Side-chain recognition in a minibinder for molybdenum cofactor biosynthesis protein B

The target was molybdenum cofactor biosynthesis protein B, and the binder was an 80-residue helical miniprotein.

Target sequence: MGHLEHKEDAKANKPLNVYVVTLSDTRRENNDESGKYIRERLISFSHNVSGYSIIKDDKDLLEGLVVKICLPDVKLPIDAVIINGGTGVSFKDMTYETLRDIYDKELYGFGELFRSLSYKEIGSSSIMSRASAGIYNGKIIFSVPGSMNAVKLAMENIILGEIGHIYYEISKHLT

Starting binder: MEEKEKDKAKLKKLYKKAKPLLKKISKKYNLDLDPEDDDEAKGYLYALLFFDKLDEEDKKEVSKISDELFEAQVEYQRNQ

Modelled complex:
């Protein structure tokens, strides 16, 4: 385990390039507190914010953006994407449906853990939070609700601690 | 720091060029886009690349600015 463990530890501590997407009909750059929190926390963990975009809550626009930034021969260094917004159960909440059709592999454990942690804060209403994560074209995608509480929960309890290891696992056979 | 400031200026120039195009497209296709911020403009440019409703002229304009912006973003990240 020594050599392999040390290699995995080094790769897991590598700064990652993360693209942040806010999906909202109402937020602008100056009032996107959740998107700001995500970007600031990534930087505090020594990651780079390789991009940040705000788009309307629209299935086709989200699909187009995600496909573009995750193109397999893209030169922009993007290792992961964090998307906030559109994860409820209303007719207009289409983020999960969009991403489900994109994921090469879905990380079902992310949604399960998110809802389990959310249960401690909001009780059984957590079943309506359709957070998800997956792999697309060798990149990690996280999808979380747009509220500040949900973003804090996901970032602090799951994403920041696991993103490096997940990236290492998905990338170790691609080169 | 000097290259970082040049890269930022290049991005700002491209965003300034992109916003009138996006407003034109928003009106033409009734998309209700109002890209006031640079990050809104960037998001819509990238999203519209795969938006099949655009006619050929509009696809060409979006693709050109999107490619320039994407290349400028690559240079910006390389110099971080």
């Amino acid at each position: 385990m020594g050599h392999l463990e040390h290699k995995e530890d080094a790769k897991a501590n590598k700064p990652l390039n993360v693209y942040v997407v806010t999906l909202s009909d109402t937020r602008r750059e100056n009032n996107d507190e959740s998107g700001k929190y995500i970007r600031e926390r990534l930087i505090s963990f020594s990651h780079n914010v390789s991009g940040y975009s705000i788009i309307k809550d629209d299935k086709d626009l989200l699909e187009g953006l995600v496909v573009k930034i995750c193109l397999p021969d893209v030169k922009l260094p993007i290792d992961a994407v964090i998307i906030n917004g559109g994860t409820g159960v209303s007719f207009k909440d289409m983020t999960y449906e969009t991403l489900r059709d994109i994921y090469d592999k879905e990380l079902y454990g992310f949604g399960e853990l998110f809802r389990s942690l959310s249960y401690k804060e909001i009780g059984s209403s957590s079943i309506m939070s359709r957070a998800s994560a997956g792999i697309y074209n060798g990149k990690i995608i996280f999808s979380v609700p747009g509220s500040m509480n949900a973003v804090k929960l996901a970032m602090e309890n799951i994403i920041l601690g696991e993103i490096g290891h997940i990236y290492y696992e998905i990338s170790k056979h691609l080169t | 720091m000097e290259e970082k400031e040049k890269d930022k200026a290049k991005l700002k120039k491209l965003y300034k060029k992109a916003k009138p195009l996006l407003k034109k497209i928003s009106k033409k296709y009734n998309l209700d886009l109002d890209p006031e911020d640079d990050d809104e403009a960037k998001g819509y440019l990238y999203a519209l690349l795969f938006f099949d409703k655009l006619d050929e002229e509009d696809k060409k304009e979006v693709s050109k600015i999107s490619d320039e912006l994407f290349e400028a973003q690559v240079e910006y990240q390389r110099n971080q």

The target's site ran from a charged loop bearing Arg28 and Glu29, along a strand from Tyr52 to Ile55 and the adjoining Lys56, across a helix displaying Leu61, Leu65 and Lys68, to a loop containing Leu76. All structures and effects on binding were computed, not measured. Each variant was compared with the parent sequence, the best design up to that point.

The first edit was Leu33 to Phe, at a binder loop residue that rested against the target's Lys56. Predicted affinity fell sharply. No reliable complex emerged, perhaps because the loop had too little room for a rigid ring.

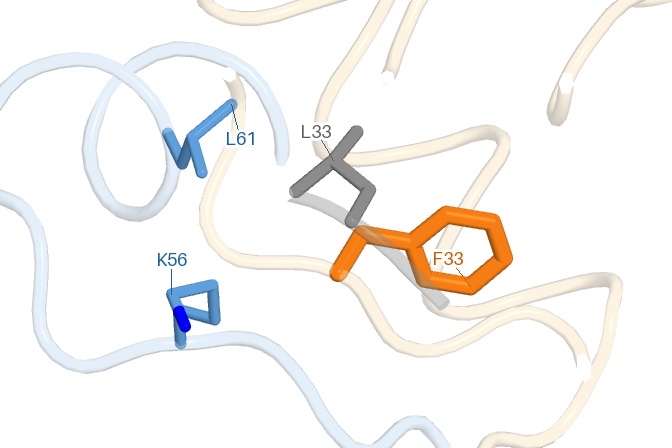
Leu33 to Phe, overlaid on the parent's pose near target Lys56 and Leu61, with the old side chain gray, the new one orange and target residues blue. Throughout, dashed lines are the polar contacts of just the one model drawn; the description keeps to bonds found in a majority of the models.

Asp39 to Pro altered a residue in the binder's second helix that lay near the target's like-charged Glu29, touched Tyr52 and shared a backbone hydrogen bond with Ile54. The edit was predicted to be very harmful, and the binder's placement became uncertain. Proline lacks an amide hydrogen and restricts the backbone, which may have disrupted the pairing with the target's strand.

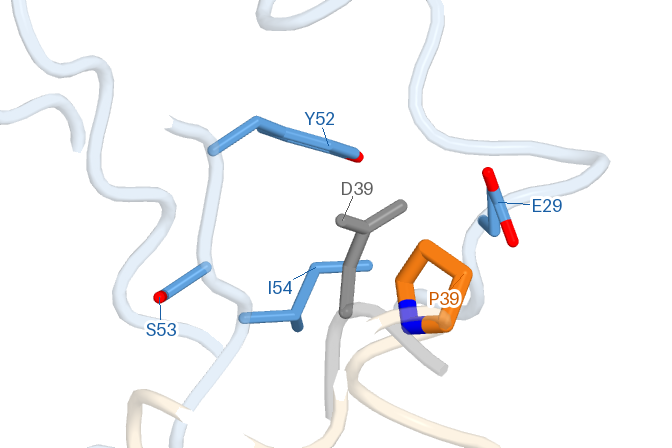
Asp39 to Pro, overlaid on the parent's pose beside target Glu29, Tyr52 and Ile54.

In the binder's third helix, Gln73 to Met replaced a side chain lying against the target's Leu76. This variant was expected to be a much weaker binder. It had no trustworthy pose, and the contacts offered no explanation, since methionine ordinarily suits a leucine neighbor.

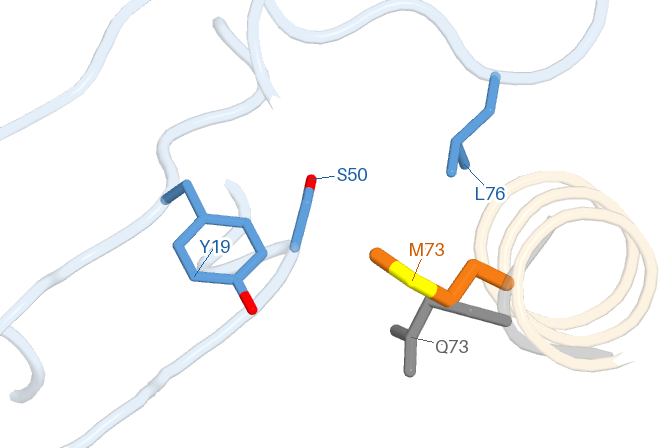
Gln73 to Met with target Tyr19, Ser50 and Leu76.

Tyr46 to Lys was paired with Phe51 to Leu. The binder's tyrosine had covered the target's Leu65 and Lys68, and its phenylalanine had met Asp60 and Leu61. Predicted affinity was far lower, with no dependable complex. A positive charge beside the target's Lys68 was a plausible liability, although the two edits could not be separated.

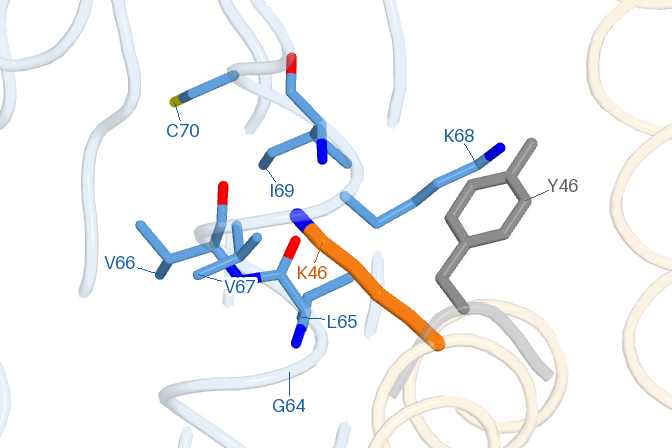
Tyr46 to Lys, overlaid on the parent's pose near target Leu65, Lys68 and Ile69.

Lys42 to Trp changed a second-helix residue that only grazed the target's Tyr19 and its strand from Gly51 to Ser53. The change was computed to be strongly unfavorable. The binder could not be placed with confidence, suggesting that this light contact concealed no cavity big enough for an indole.

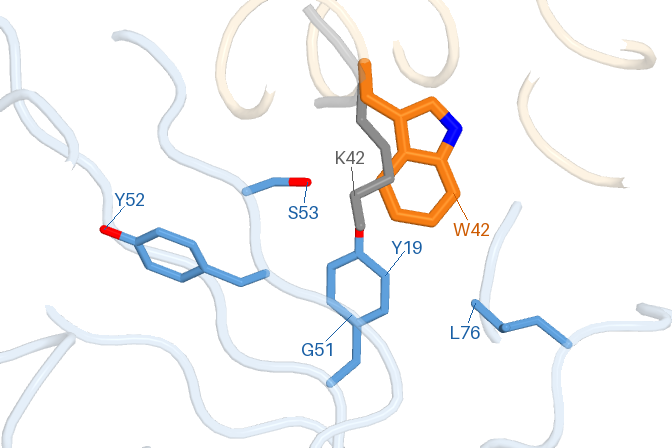
Lys42 to Trp with target Tyr19, Gly51, Tyr52 and Ser53.

Gly43 to Ala added a methyl group where the same helix skimmed the target's Ser53, Ile55 and Leu65. Predicted affinity dropped steeply, and no convincing pose remained. Although alanine generally favors helices, this one probably approached the target too closely to admit a side chain.

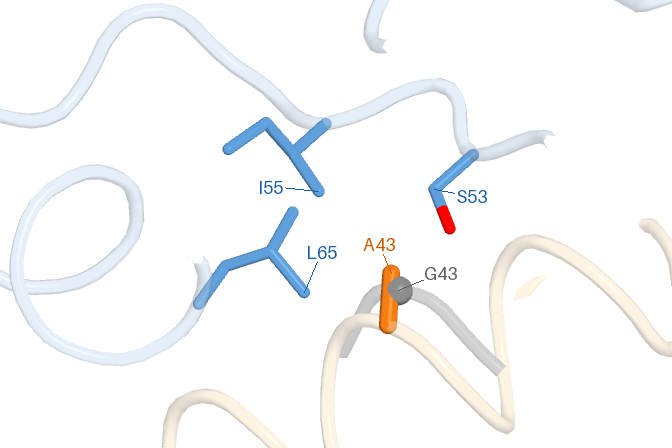
Gly43 to Ala with target Ser53, Ile55 and Leu65.

Leu48 to Trp came with Val74 to Tyr. The binder's leucine had brushed the target's Leu61, while its valine sat against Lys75 and Leu76. Together the edits were predicted to be highly harmful. The docking was unresolved, and either larger ring might have crowded its surroundings.

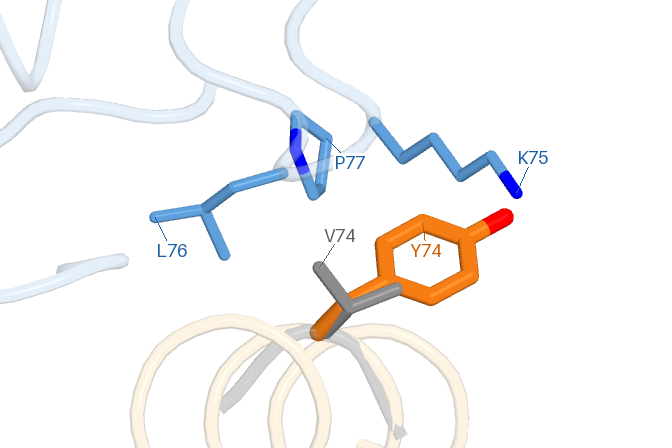
Val74 to Tyr, overlaid on the parent's pose beside target Lys75, Leu76 and Pro77.

Leu49 to Tyr replaced a second-helix residue that leaned on the target's Lys68. Predicted affinity rose greatly, and the variant became the parent sequence. Tyrosine kept that contact, the binder's Asp67 gained a salt bridge to the same lysine, and its Phe51 lost contact with the target's Leu61. An aromatic face can support a lysine's hydrocarbon chain and attract its charge, so the ring may have held Lys68 well placed for the salt bridge.

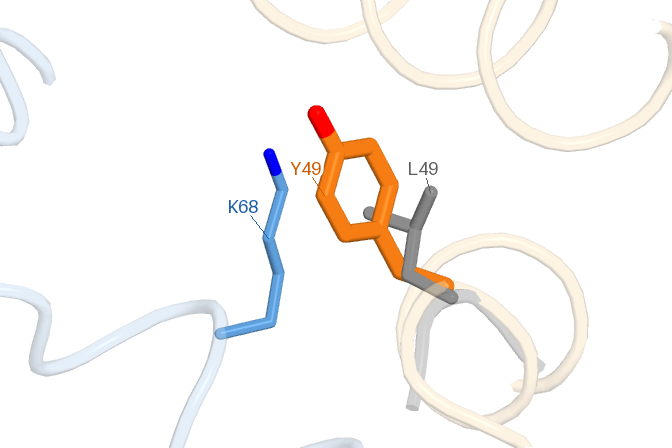
Leu49 to Tyr with target Lys68.

Asp37 to Tyr altered a binder loop residue that lay against the target's Glu29 and hydrogen-bonded to its backbone. The result was expected to be a far weaker binder, and its position was poorly defined. Preserving the short aspartate's hydrogen bond may have mattered more than relieving repulsion between the two acids.

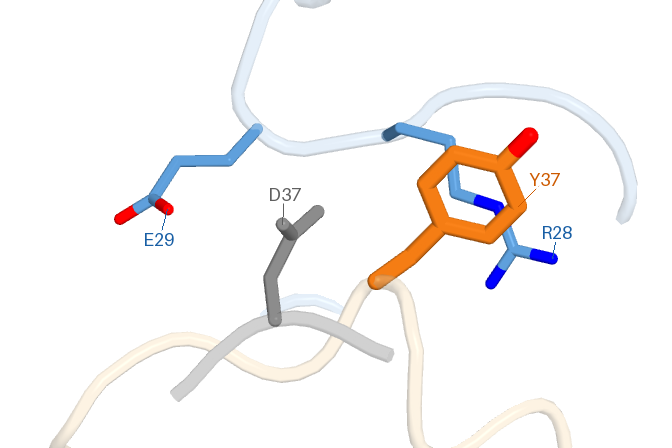
Asp37 to Tyr, overlaid on the parent's pose near target Arg28 and Glu29.

Asp39 to Ala, at the binder's backbone link to the target's Ile54, was combined with Phe50 to His, at a loop residue covering the target's Val67, Lys68 and Leu71. Predicted affinity was much lower. Alanine kept the backbone bond and touched the target's Glu29 and Tyr52 through Ile54, but histidine no longer reached Leu71. Elsewhere, the binder's Leu31 and Leu33 lost the target's Lys56, and its Phe70 lost the target's Val74. Reduced hydrophobic cover could have contributed, but neither edit was tested alone.

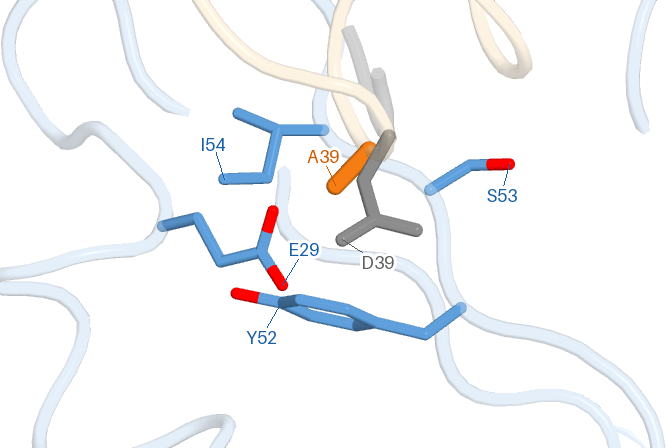
Asp39 to Ala with target Glu29, Tyr52, Ser53 and Ile54.

Lys42 to Asn and Tyr49 to Glu changed the binder's light contact with the target's strand and its ring on the target's Lys68. The pair was computed to be very unfavorable. Yet asparagine hydrogen-bonded to the target's Ser53, and glutamate formed a salt bridge with Lys68. The binder's loop region gained contacts with the target's Arg28 and Glu29 but lost backbone bonds to Arg28 and Lys56. The new polar pairs, which must compete with water, apparently did not repay what was surrendered.

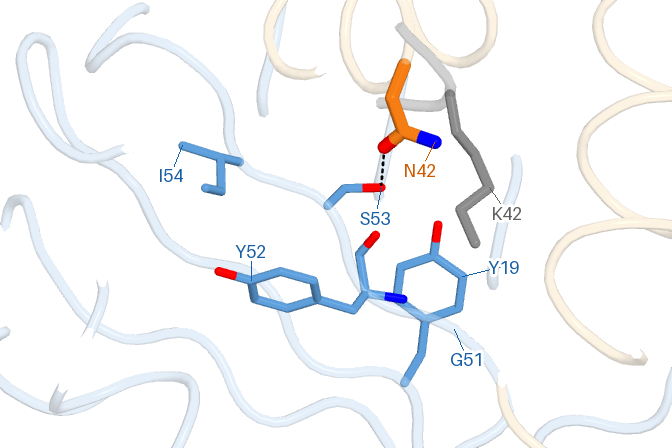
Lys42 to Asn with target Tyr19, Tyr52, Ser53 and Ile54.

Leu31 to Tyr accompanied Phe70 to Val. The binder's loop leucine had made a backbone hydrogen bond to the target's Lys56, and its third-helix phenylalanine had touched the target's Lys68, Val74 and Leu76. Predicted affinity fell heavily, leaving no credible pose. Valine may have been too short to span that patch, though the loop edit could equally have been responsible.

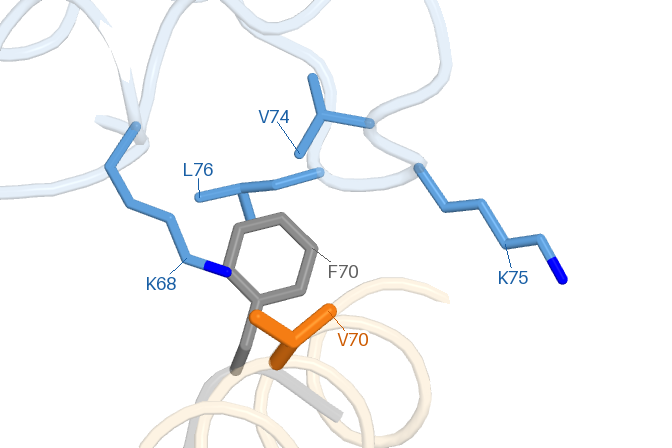
Phe70 to Val, overlaid on the parent's pose near target Lys68, Val74 and Leu76.

Ala47 to Ser placed a hydroxyl where the binder's second helix nestled against the target's Leu61 and Leu65. It was predicted to be severely harmful. No reliable arrangement was found, consistent with the cost of burying a polar group between leucines.

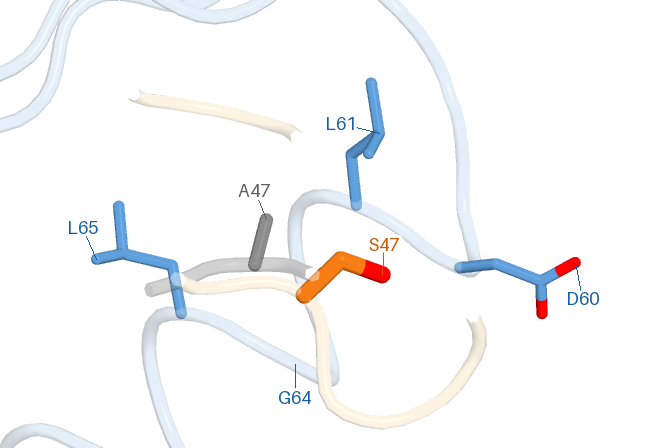
Ala47 to Ser with target Leu61, Gly64 and Leu65.

Leu31 to Ile revisited the binder residue whose backbone bonded to the target's Lys56. This variant was expected to bind far more weakly, and its pose was doubtful. Because the contact ran through the backbone, the side chain's effect was probably indirect, perhaps on the shape of the loop.

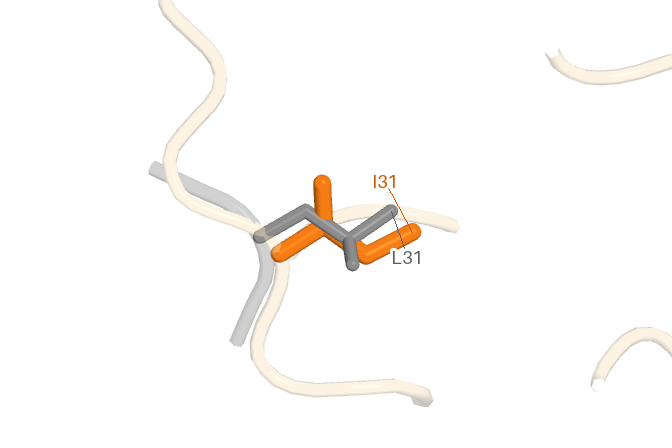
Leu31 to Ile, with no target residue close enough to be drawn.

Leu31 to Ile was also combined with Tyr46 to Phe, which removed the hydroxyl from a binder ring lying on the target's Leu65, Lys68 and Ile69. Predicted affinity was again far below the parent's, without a well-defined complex. Since the loop edit had done this alone, little could be concluded about the hydroxyl.

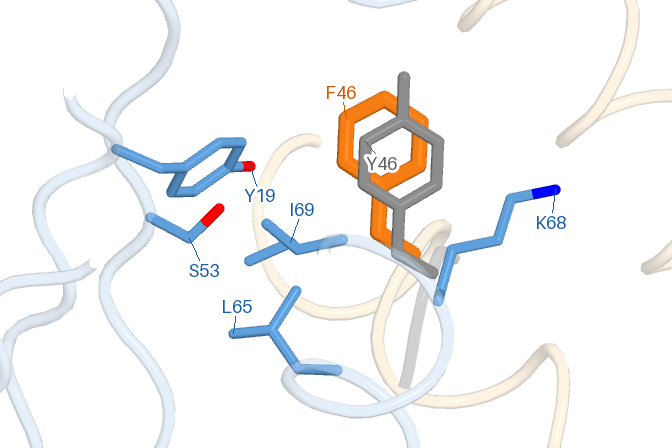
Tyr46 to Phe with target Leu65, Lys68 and Ile69.

Phe51 to Tyr was joined with Phe70 to Met. The first binder ring now scarcely met the target's Asp60, while the second lay on the target's Lys68, Val74 and Leu76. The combination was computed to be favorable, and both edits entered the parent sequence. Tyrosine remained marginal, and methionine kept the target's Val74 and Leu76 but not Lys68. The binder's Lys42 and Gln77 gained hydrogen bonds to the backbone of the target's Tyr52 and Val49, respectively, although Gln77 lost contact with the target's Pro77. A flexible methionine may have let the helices settle, but the credit could not be divided.

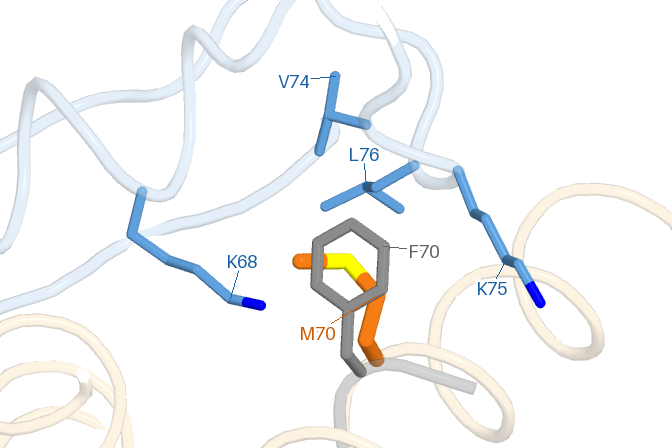
Phe70 to Met with target Lys68, Val74, Lys75 and Leu76.

Leu33 to Ile changed the branching of the binder loop residue resting on the target's Lys56. Predicted affinity rose, and the edit was kept. Isoleucine lay against the target's Leu61 instead, while the binder's Asp34 lost its salt bridge to the target's Arg28. A compact aliphatic group seemed to find a better hydrophobic partner here, in a space that may have excluded phenylalanine.

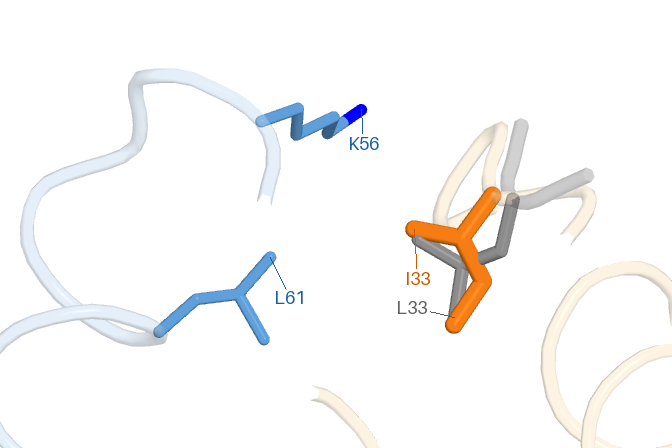
Leu33 to Ile with target Lys56 and Leu61.

The best design overall carried Leu33 to Ile, Leu49 to Tyr, Phe51 to Tyr and Phe70 to Met. Its predicted affinity was far higher than that of the starting binder, and its interface was modelled with confidence.

Final binder: MEEKEKDKAKLKKLYKKAKPLLKKISKKYNLDIDPEDDDEAKGYLYALYFYDKLDEEDKKEVSKISDELMEAQVEYQRNQ

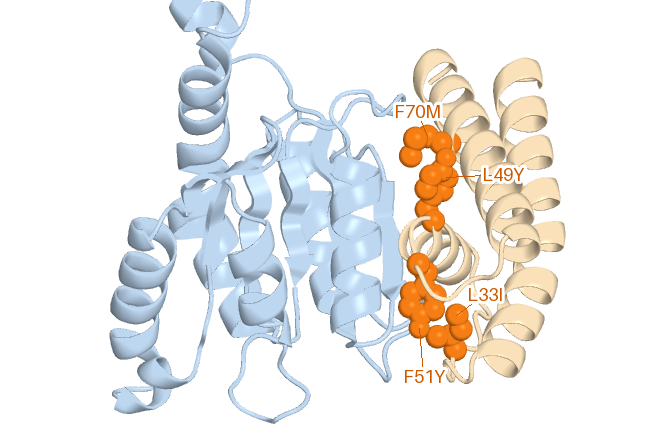
The final complex, with the target pale blue, the binder pale orange and side chains that differ from the start as orange spheres.

The predictions favored a closely fitting second helix, with the binder's Gly43 and Ala47 kept small and Ile33 beside the target's Leu61. Aromatic binder residues Tyr46, Tyr49 and Phe50 surrounded the target's Lys68, with Asp67 supplying the opposite charge, while the binder's Met70, Gln73 and Val74 covered the target's Leu76. At the polar end, the binder's Glu36 and Glu40 paired with the target's Arg28, and its Asp37, Asp39, Leu31 and Tyr44 anchored hydrogen bonds to Glu29, Ile54 and Lys56. The predictions disfavored large rings at binder positions 33, 37 and 42, proline at 39, even a methyl at 43, a hydroxyl at 47, isoleucine at 31 and methionine at 73. On this surface they generally preferred close nonpolar fit and preserved backbone bonds to extra bulk or additional polar pairs.